Mutating a minibinder against a YgiT-type zinc finger protein

The starting design was a helical minibinder of 63 residues, modelled against a YgiT-type zinc finger domain-containing protein from Pseudomonadota.

Target: MQLNTMRCKECKGEMTIRPLDSFEGEEHGVRLRIRGMPVMQCDGGHKRLVAPEFAVRMMETLLADDSFAPIDEAAQKGLFRKHYCCPSCGQALDEASGDHFVTESELEIGGLSAFSVKVDLPKYRCAACGHESVEPVEHLRKASVEAFRSAGIAPA

Starting design: MFEELFEEYMSELSESFGPEDREFFDELFERLPKYKNPKKAERIAKAVFELYKDLYKDEEEEQ

A model of the two together, with the target as the first chain:
Amino acid sequence: MQLNTMRCKECKGEMTIRPLDSFEGEEHGVRLRIRGMPVMQCDGGHKRLVAPEFAVRMMETLLADDSFAPIDEAAQKGLFRKHYCCPSCGQALDEASGDHFVTESELEIGGLSAFSVKVDLPKYRCAACGHESVEPVEHLRKASVEAFRSAGIAPA
Amino acid sequence: MFEELFEEYMSELSESFGPEDREFFDELFERLPKYKNPKKAERIAKAVFELYKDLYKDEEEEQ
Repeated sequence: MQLNTMRCKECKGEMTIRPLDSFEGEEHGVRLRIRGMPVMQCDGGHKRLVAPEFAVRMMETLLADDSFAPIDEAAQKGLFRKHYCCPSCGQALDEASGDHFVTESELEIGGLSAFSVKVDLPKYRCAACGHESVEPVEHLRKASVEAFRSAGIAPA
Repeated sequence: MFEELFEEYMSELSESFGPEDREFFDELFERLPKYKNPKKAERIAKAVFELYKDLYKDEEEEQ
């Protein structure tokens, strides 16, 4: 990963790497908040990821959590309007249980300042067998994209 | 197994890659075998490649 100063593609001003305070995204009730991520920023307010590694290792770290039990593709049925089914017994999951899976991780990449990623996902509890699961990975991924887009952070 | 999956994803994305992108994904590939559960490793690989695609390949194709 290269950490040199570079020029903004939008305004040609110098970009520097600074932590961005807090930004968040949401998709299907999945909430993702990122605090302190090093981001390339210019005086004109344009922002860009330092490297793809910041987004990708964030996702890997979140998915590596042993408590993370997402509803996967095999538990999603329907051709045009997918619905969730219990991965253990196949019973339809009509509504989130009201509980949430919440976790927070800290990352340090490339010797830059550490940043935190907090996720908050709706849980589902199967009425038939009691199996607990969380929202699919697709929704976590999309919440991540929305966080970057809403903060105006362009790809590196 | 992971070698084949990795090469398939890298082939799909290589048309958009520079050398830094390849090195970055090589590091990911080195970490994947430490996840003893193959389903978890595959889930991570898919999510990572799809996130990279969403960030770097699709910004021009918005509605």

The binder sat with its second and third helices against a largely helical surface. From helix 3, Ile44, Ala47, Val48 and Leu51 covered the target's Ala55, Val56, Met59, Glu60, Leu63 and Ala64. Around them, binder Arg31 and Tyr35 met target Glu60, binder Asp54 paired with target Arg141, and binder Tyr56 lay against the target's loops.

All structures and binding effects here were computed, not measured, and may be mistaken. Each mutant was made from, and compared with, the best design so far, called the incumbent. Mutations always refer to binder residues.

1. Predicted affinity following Ile44 to Lys turned out far lower. This helix 3 isoleucine had rested on the target's Glu60, Leu63 and Ala64, and the mutant could not be placed reliably. Lysine might seem a partner for Glu60, but putting a charge beside Leu63 and Ala64 probably cost more than any pairing could repay.

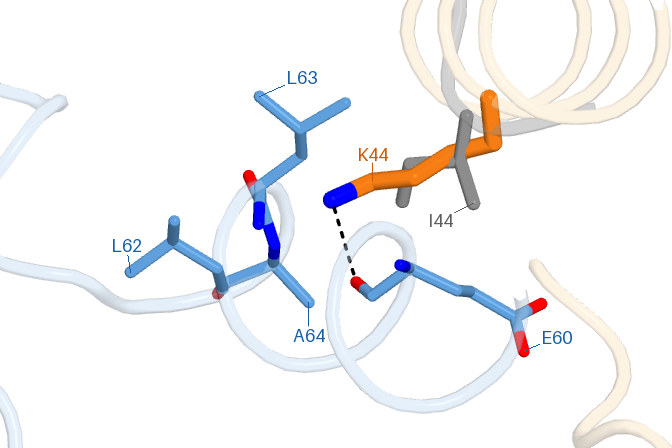
Ile44 to Lys beside target Glu60, Leu62, Leu63 and Ala64, with the old side chain gray, the new one orange and target residues blue. Throughout, dashed lines are the polar contacts of just the one model drawn; the text follows the consensus of the predictions, so the two can differ.

2. The computed outcome of Leu51 to Val was a loss of engagement. From helix 3, the leucine had reached the target's Ala55, Met59 and Arg141. No dependable binding mode emerged with valine, which is equally nonpolar but may be too short to span those residues.

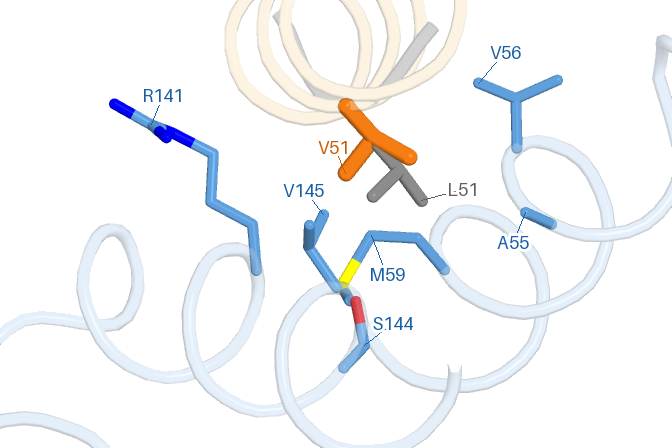
Leu51 to Val, with target Ala55, Val56, Met59, Arg141, Ser144 and Val145.

3. With Glu27 to Lys, the binder was predicted to grip the target about as well as before. Reversing this helix 2 charge removed a likely repulsion from target Glu53, but the lysine found no lasting partner. Binder Tyr56 also lost its hydrogen bond to the backbone of target Ala156. The starting design stayed the incumbent.

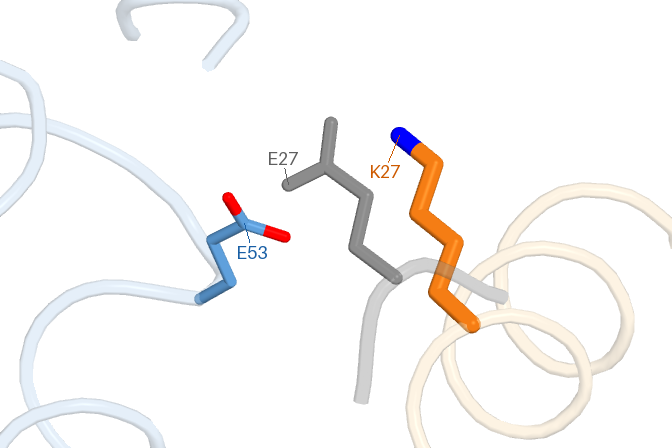
Glu27 to Lys, with target Glu53.

4. Modelled affinity after Leu28 to Phe came out higher. The helix 2 leucine had only grazed target Glu60, whereas the ring lay against it, plausibly filling spare room. Binder Leu51 gained contact with target Val56, and binder Tyr56 traded its backbone hydrogen bond at target Ala156 for one at Pro52, although binder Tyr52 left that proline. This mutant became the incumbent.

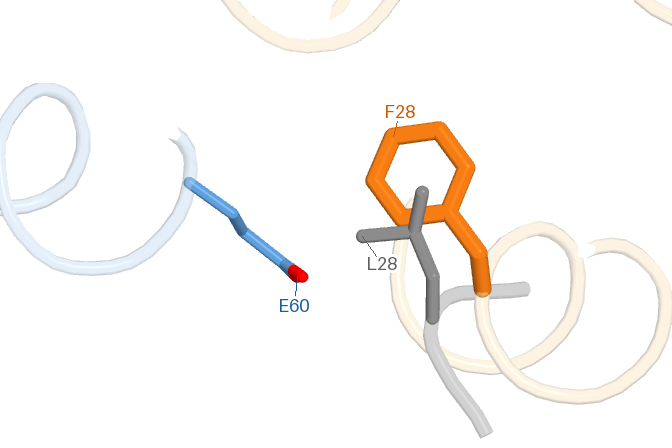
Leu28 to Phe, with target Glu60.

5. The predicted outcome of Asp54 to Pro was a large loss. The aspartate had formed a salt bridge with target Arg141, and the mutant's position on the target was uncertain. Proline offers the arginine no polar partner and lacks the backbone amide hydrogen a helix uses, so it may also have distorted the end of helix 3.

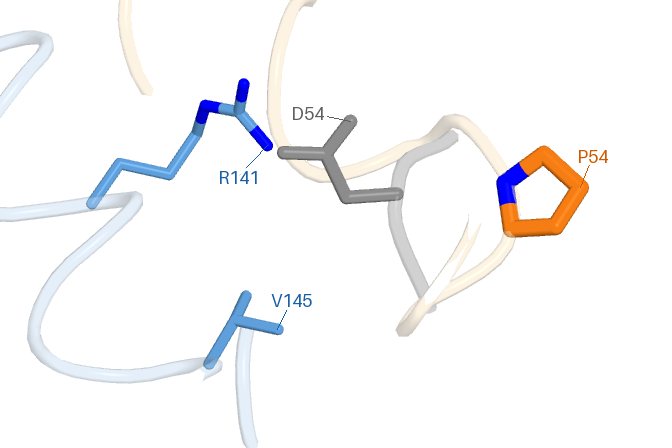
Asp54 to Pro, with target Arg141 and Val145.

6. With Phe24 to Met, Arg31 to Leu and Tyr56 to Arg together, the modelled grip was about the same. Met24 kept the target's Glu53 and Val56 but lost Arg57. Leu31 gave up the salt bridge to target Glu60, while ending a likely repulsion from Arg57. Arg56 still touched target Pro52, without the tyrosine's backbone hydrogen bonds. New packing by binder Phe28, Val48 and Tyr52 may have compensated, but the individual effects could not be separated. None of the mutations was kept.

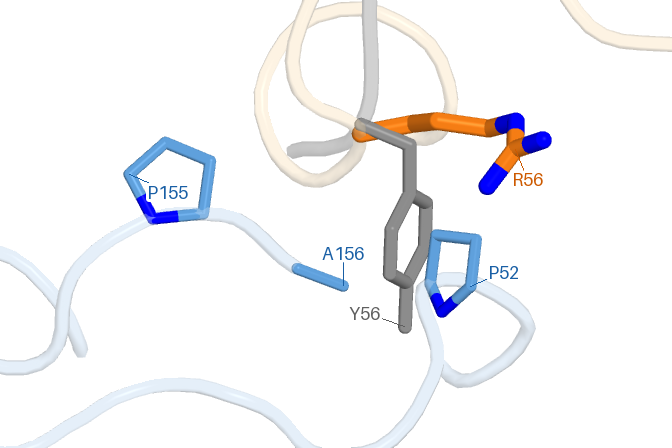
Tyr56 to Arg, with the old binder laid onto the new pose and target Pro52, Pro155 and Ala156 drawn.

7. Computed affinity following Glu50 to Asn was essentially unchanged. Both side chains leaned on target Arg141 from helix 3, and the glutamate had had no salt bridge to lose. Elsewhere the binder gained some packing and shed hydrogen bonds from its Lys40 and Tyr56. The incumbent kept Glu50.

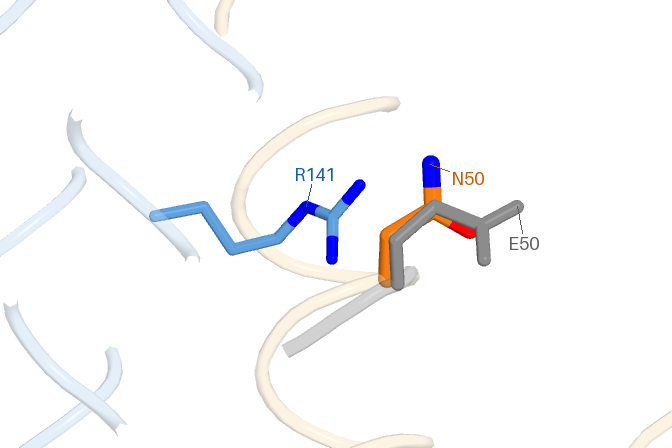
Glu50 to Asn, with target Arg141.

8. The effect of Val48 to Ser on predicted engagement was a loss. The valine had nestled against the target's Val56 and Glu60, which serine scarcely reached. A small polar group probably left this part of helix 3's binding face underfilled.

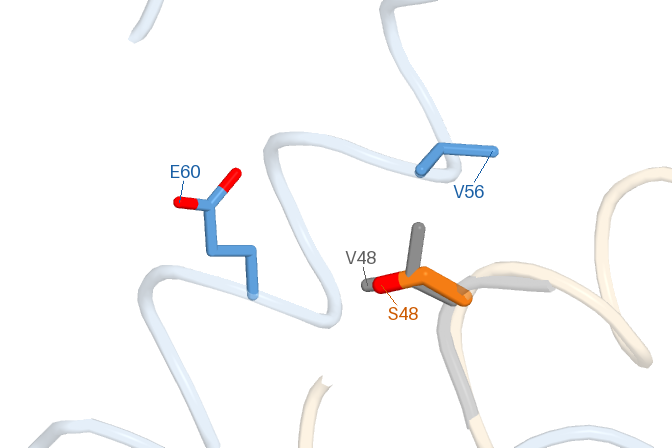
Val48 to Ser, with target Val56 and Glu60.

9. With Glu7 to Asp, Pro33 to Leu and Ala47 to Val, the binder was expected to grip better. Position 7 in helix 1 and position 33 in helix 2 made no persistent target contact before or after. Val47 settled onto the target's Met59 and Leu63, which the incumbent's alanine had only brushed, and binder Glu20 picked up target Gln2. The added nonpolar bulk is an attractive explanation, but removing a proline could also have steadied helix 2, and none was tested alone. All three entered the incumbent.

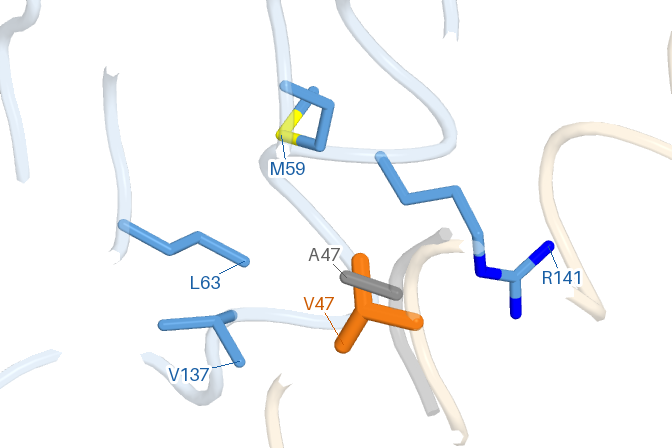
Ala47 to Val, with target Met59, Leu63, Val137 and Arg141.

10. Predicted affinity after Asp54 to Thr turned out higher. A hydrogen bond replaced the salt bridge to target Arg141, and contact with target Val145 remained. Threonine may suit this mixed site by offering a hydroxyl to the arginine and a methyl to the valine, while retaining the amide hydrogen that proline lacked. It was carried forward.

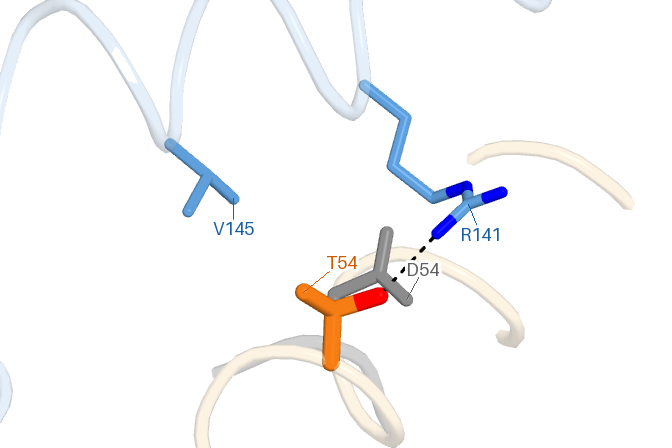
Asp54 to Thr, with target Arg141 and Val145.

11. The modelled outcome of Leu55 to Tyr was weaker engagement. At the end of helix 3, the leucine had lightly touched the target's Ala55, Val145 and Pro155. Tyrosine pressed on all three and added Phe148, so the extra contacts did not explain the result.

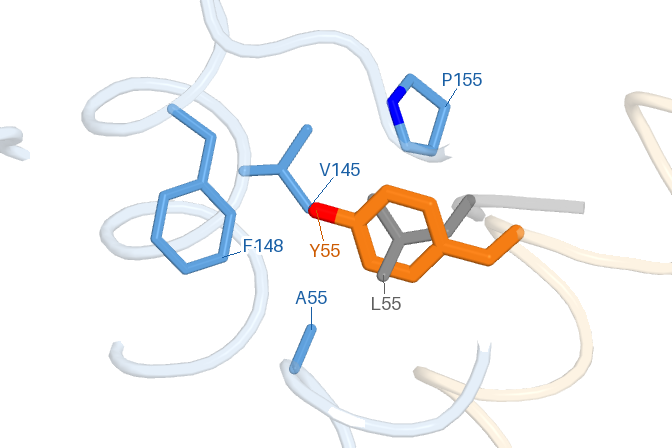
Leu55 to Tyr, with target Ala55, Val145, Phe148 and Pro155.

12. With Val48 to Tyr, the predicted grip was far worse. Where valine had fitted against the target's Val56 and Glu60, the ring probably found too little room, and no credible complex emerged. Taken with the serine mutant, this suggested a site needing a compact nonpolar side chain.

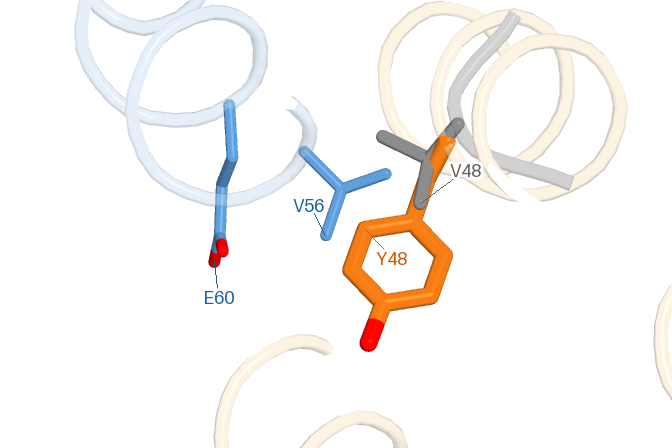
Val48 to Tyr, with target Val56 and Glu60.

13. Computed affinity following Phe24 to Asp, Glu50 to Asn and Lys53 to Met was far lower, and the binder could not be positioned with confidence. Lys53, in helix 3, had had no regular target partner, and Asn50 had been tolerated in an earlier design. That made Asp24 the main suspect, since it put a negative charge where a ring had covered the target's Glu53, Val56 and Arg57. The combination left this unproven.

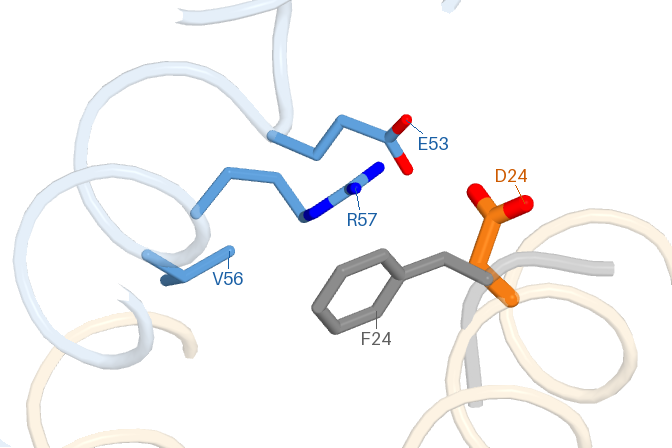
Phe24 to Asp, with target Glu53, Val56 and Arg57.

14. The predicted outcome of Lys40 to Leu, Val48 to Ser and Asp58 to Glu was a loss. Leu40, early in helix 3, made firmer contact with target Ala69, and Glu58, in the tail, just reached target Arg141. Ser48 again loosened the packing against the target's Val56 and Glu60, and binder Leu51 lost Val56 too. Serine had been unfavorable alone and was the likeliest cause, leaving the other two mutations unjudged.

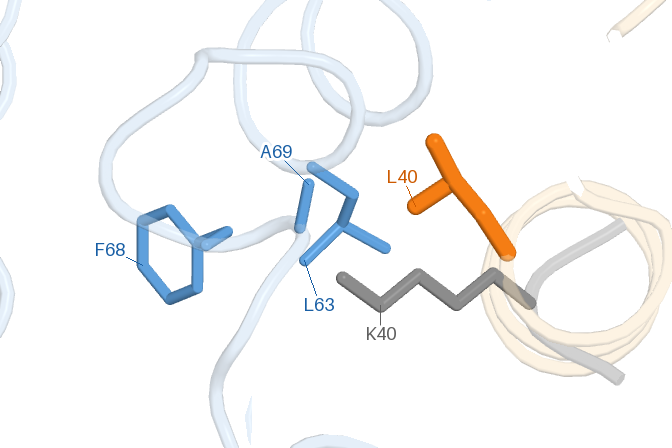
Lys40 to Leu, with target Leu63, Phe68 and Ala69.

15. With Glu27 to Asp, the computed grip stayed about the same. Neither acid held a steady contact with the target. Together with the lysine result, this suggested that the position mattered little, and Glu27 was retained.

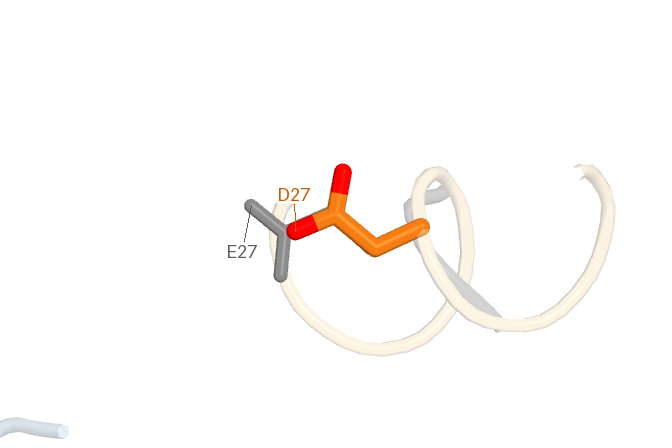
Glu27 to Asp, with no target residue near enough to be drawn.

16. Modelled affinity following Glu50 to Asn, now alone on the current incumbent, came out lower. Asparagine still lay against target Arg141, and binder Val47 gained target Vall37's neighbourhood as a packing partner, so the contacts offered no clear cause. The same mutation had been neutral while Asp54 was present. Perhaps the remaining negative charge near Arg141 mattered more once position 54 was threonine.

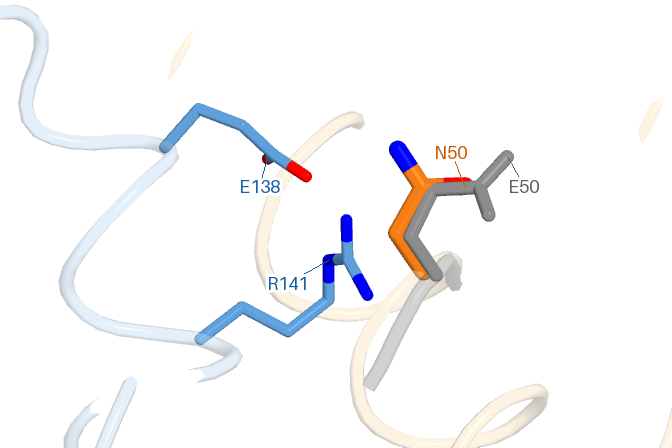
Glu50 to Asn, with target Glu138 and Arg141.

17. The expected outcome of Tyr56 to Trp was a loss of engagement. In the binder's tail, tyrosine had stacked against the target's Pro52 and Pro155 and hydrogen bonded to both backbones. Tryptophan held no stable contact, and binder Thr54 lost target Val145. The broad, rigid ring may have fitted poorly where the flexible arginine of mutant 6 had still reached Pro52.

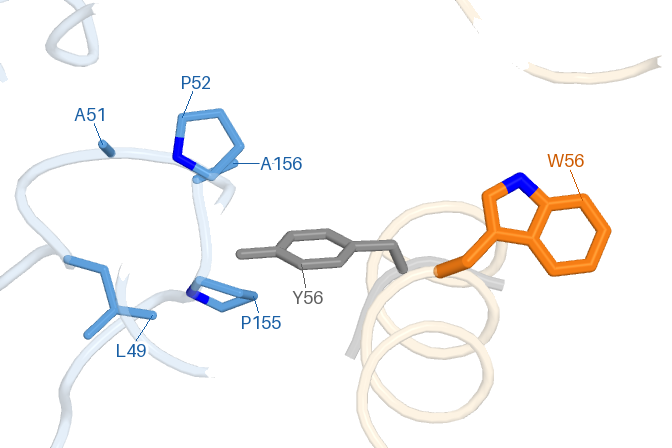
Tyr56 to Trp, with target Leu49, Ala51, Pro52, Pro155 and Ala156.

The best design overall was mutant 10, which carried Glu7 to Asp, Leu28 to Phe, Pro33 to Leu, Ala47 to Val and Asp54 to Thr. It was predicted to bind far better than the starting design, with a confidently modelled interface.

Final design: MFEELFDEYMSELSESFGPEDREFFDEFFERLLKYKNPKKAERIAKVVFELYKTLYKDEEEEQ

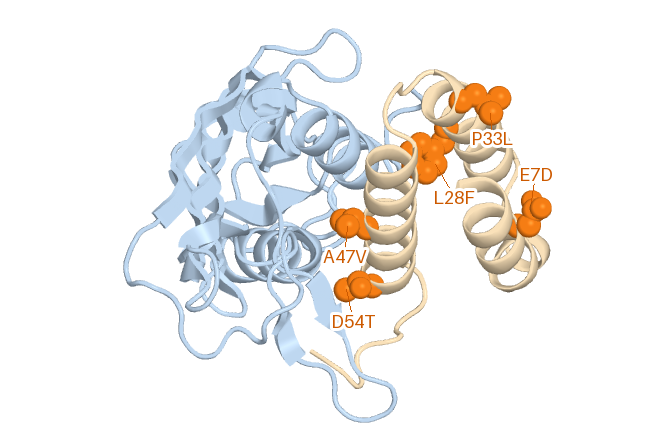
The whole final complex, with the target pale blue, the binder pale orange and the side chains that differ from the start as orange spheres.

For this target, the predictions favored a closely fitted nonpolar face on binder helix 3: isoleucine at 44, valine at 48 and leucine at 51, probably helped by valine at 47, covering the target from Ala55 to Ala64. On helix 2, they favored phenylalanine at 28 against target Glu60, and probably a sizeable nonpolar residue at 24. Binder Arg31 and Tyr35 supplied polar partners for Glu60, though neither was tested alone. Beside target Arg141, the preferred binder pair was threonine at 54 and glutamate at 50, while tyrosine at 56 suited the target's loop prolines.

The predictions argued against a positive charge at binder position 44, shrinking 48 or 51, proline at 54, and probably an acid at 24. They also disfavored tyrosine at 48 or 55 and tryptophan at 56, suggesting that added bulk helped only where there was room for it.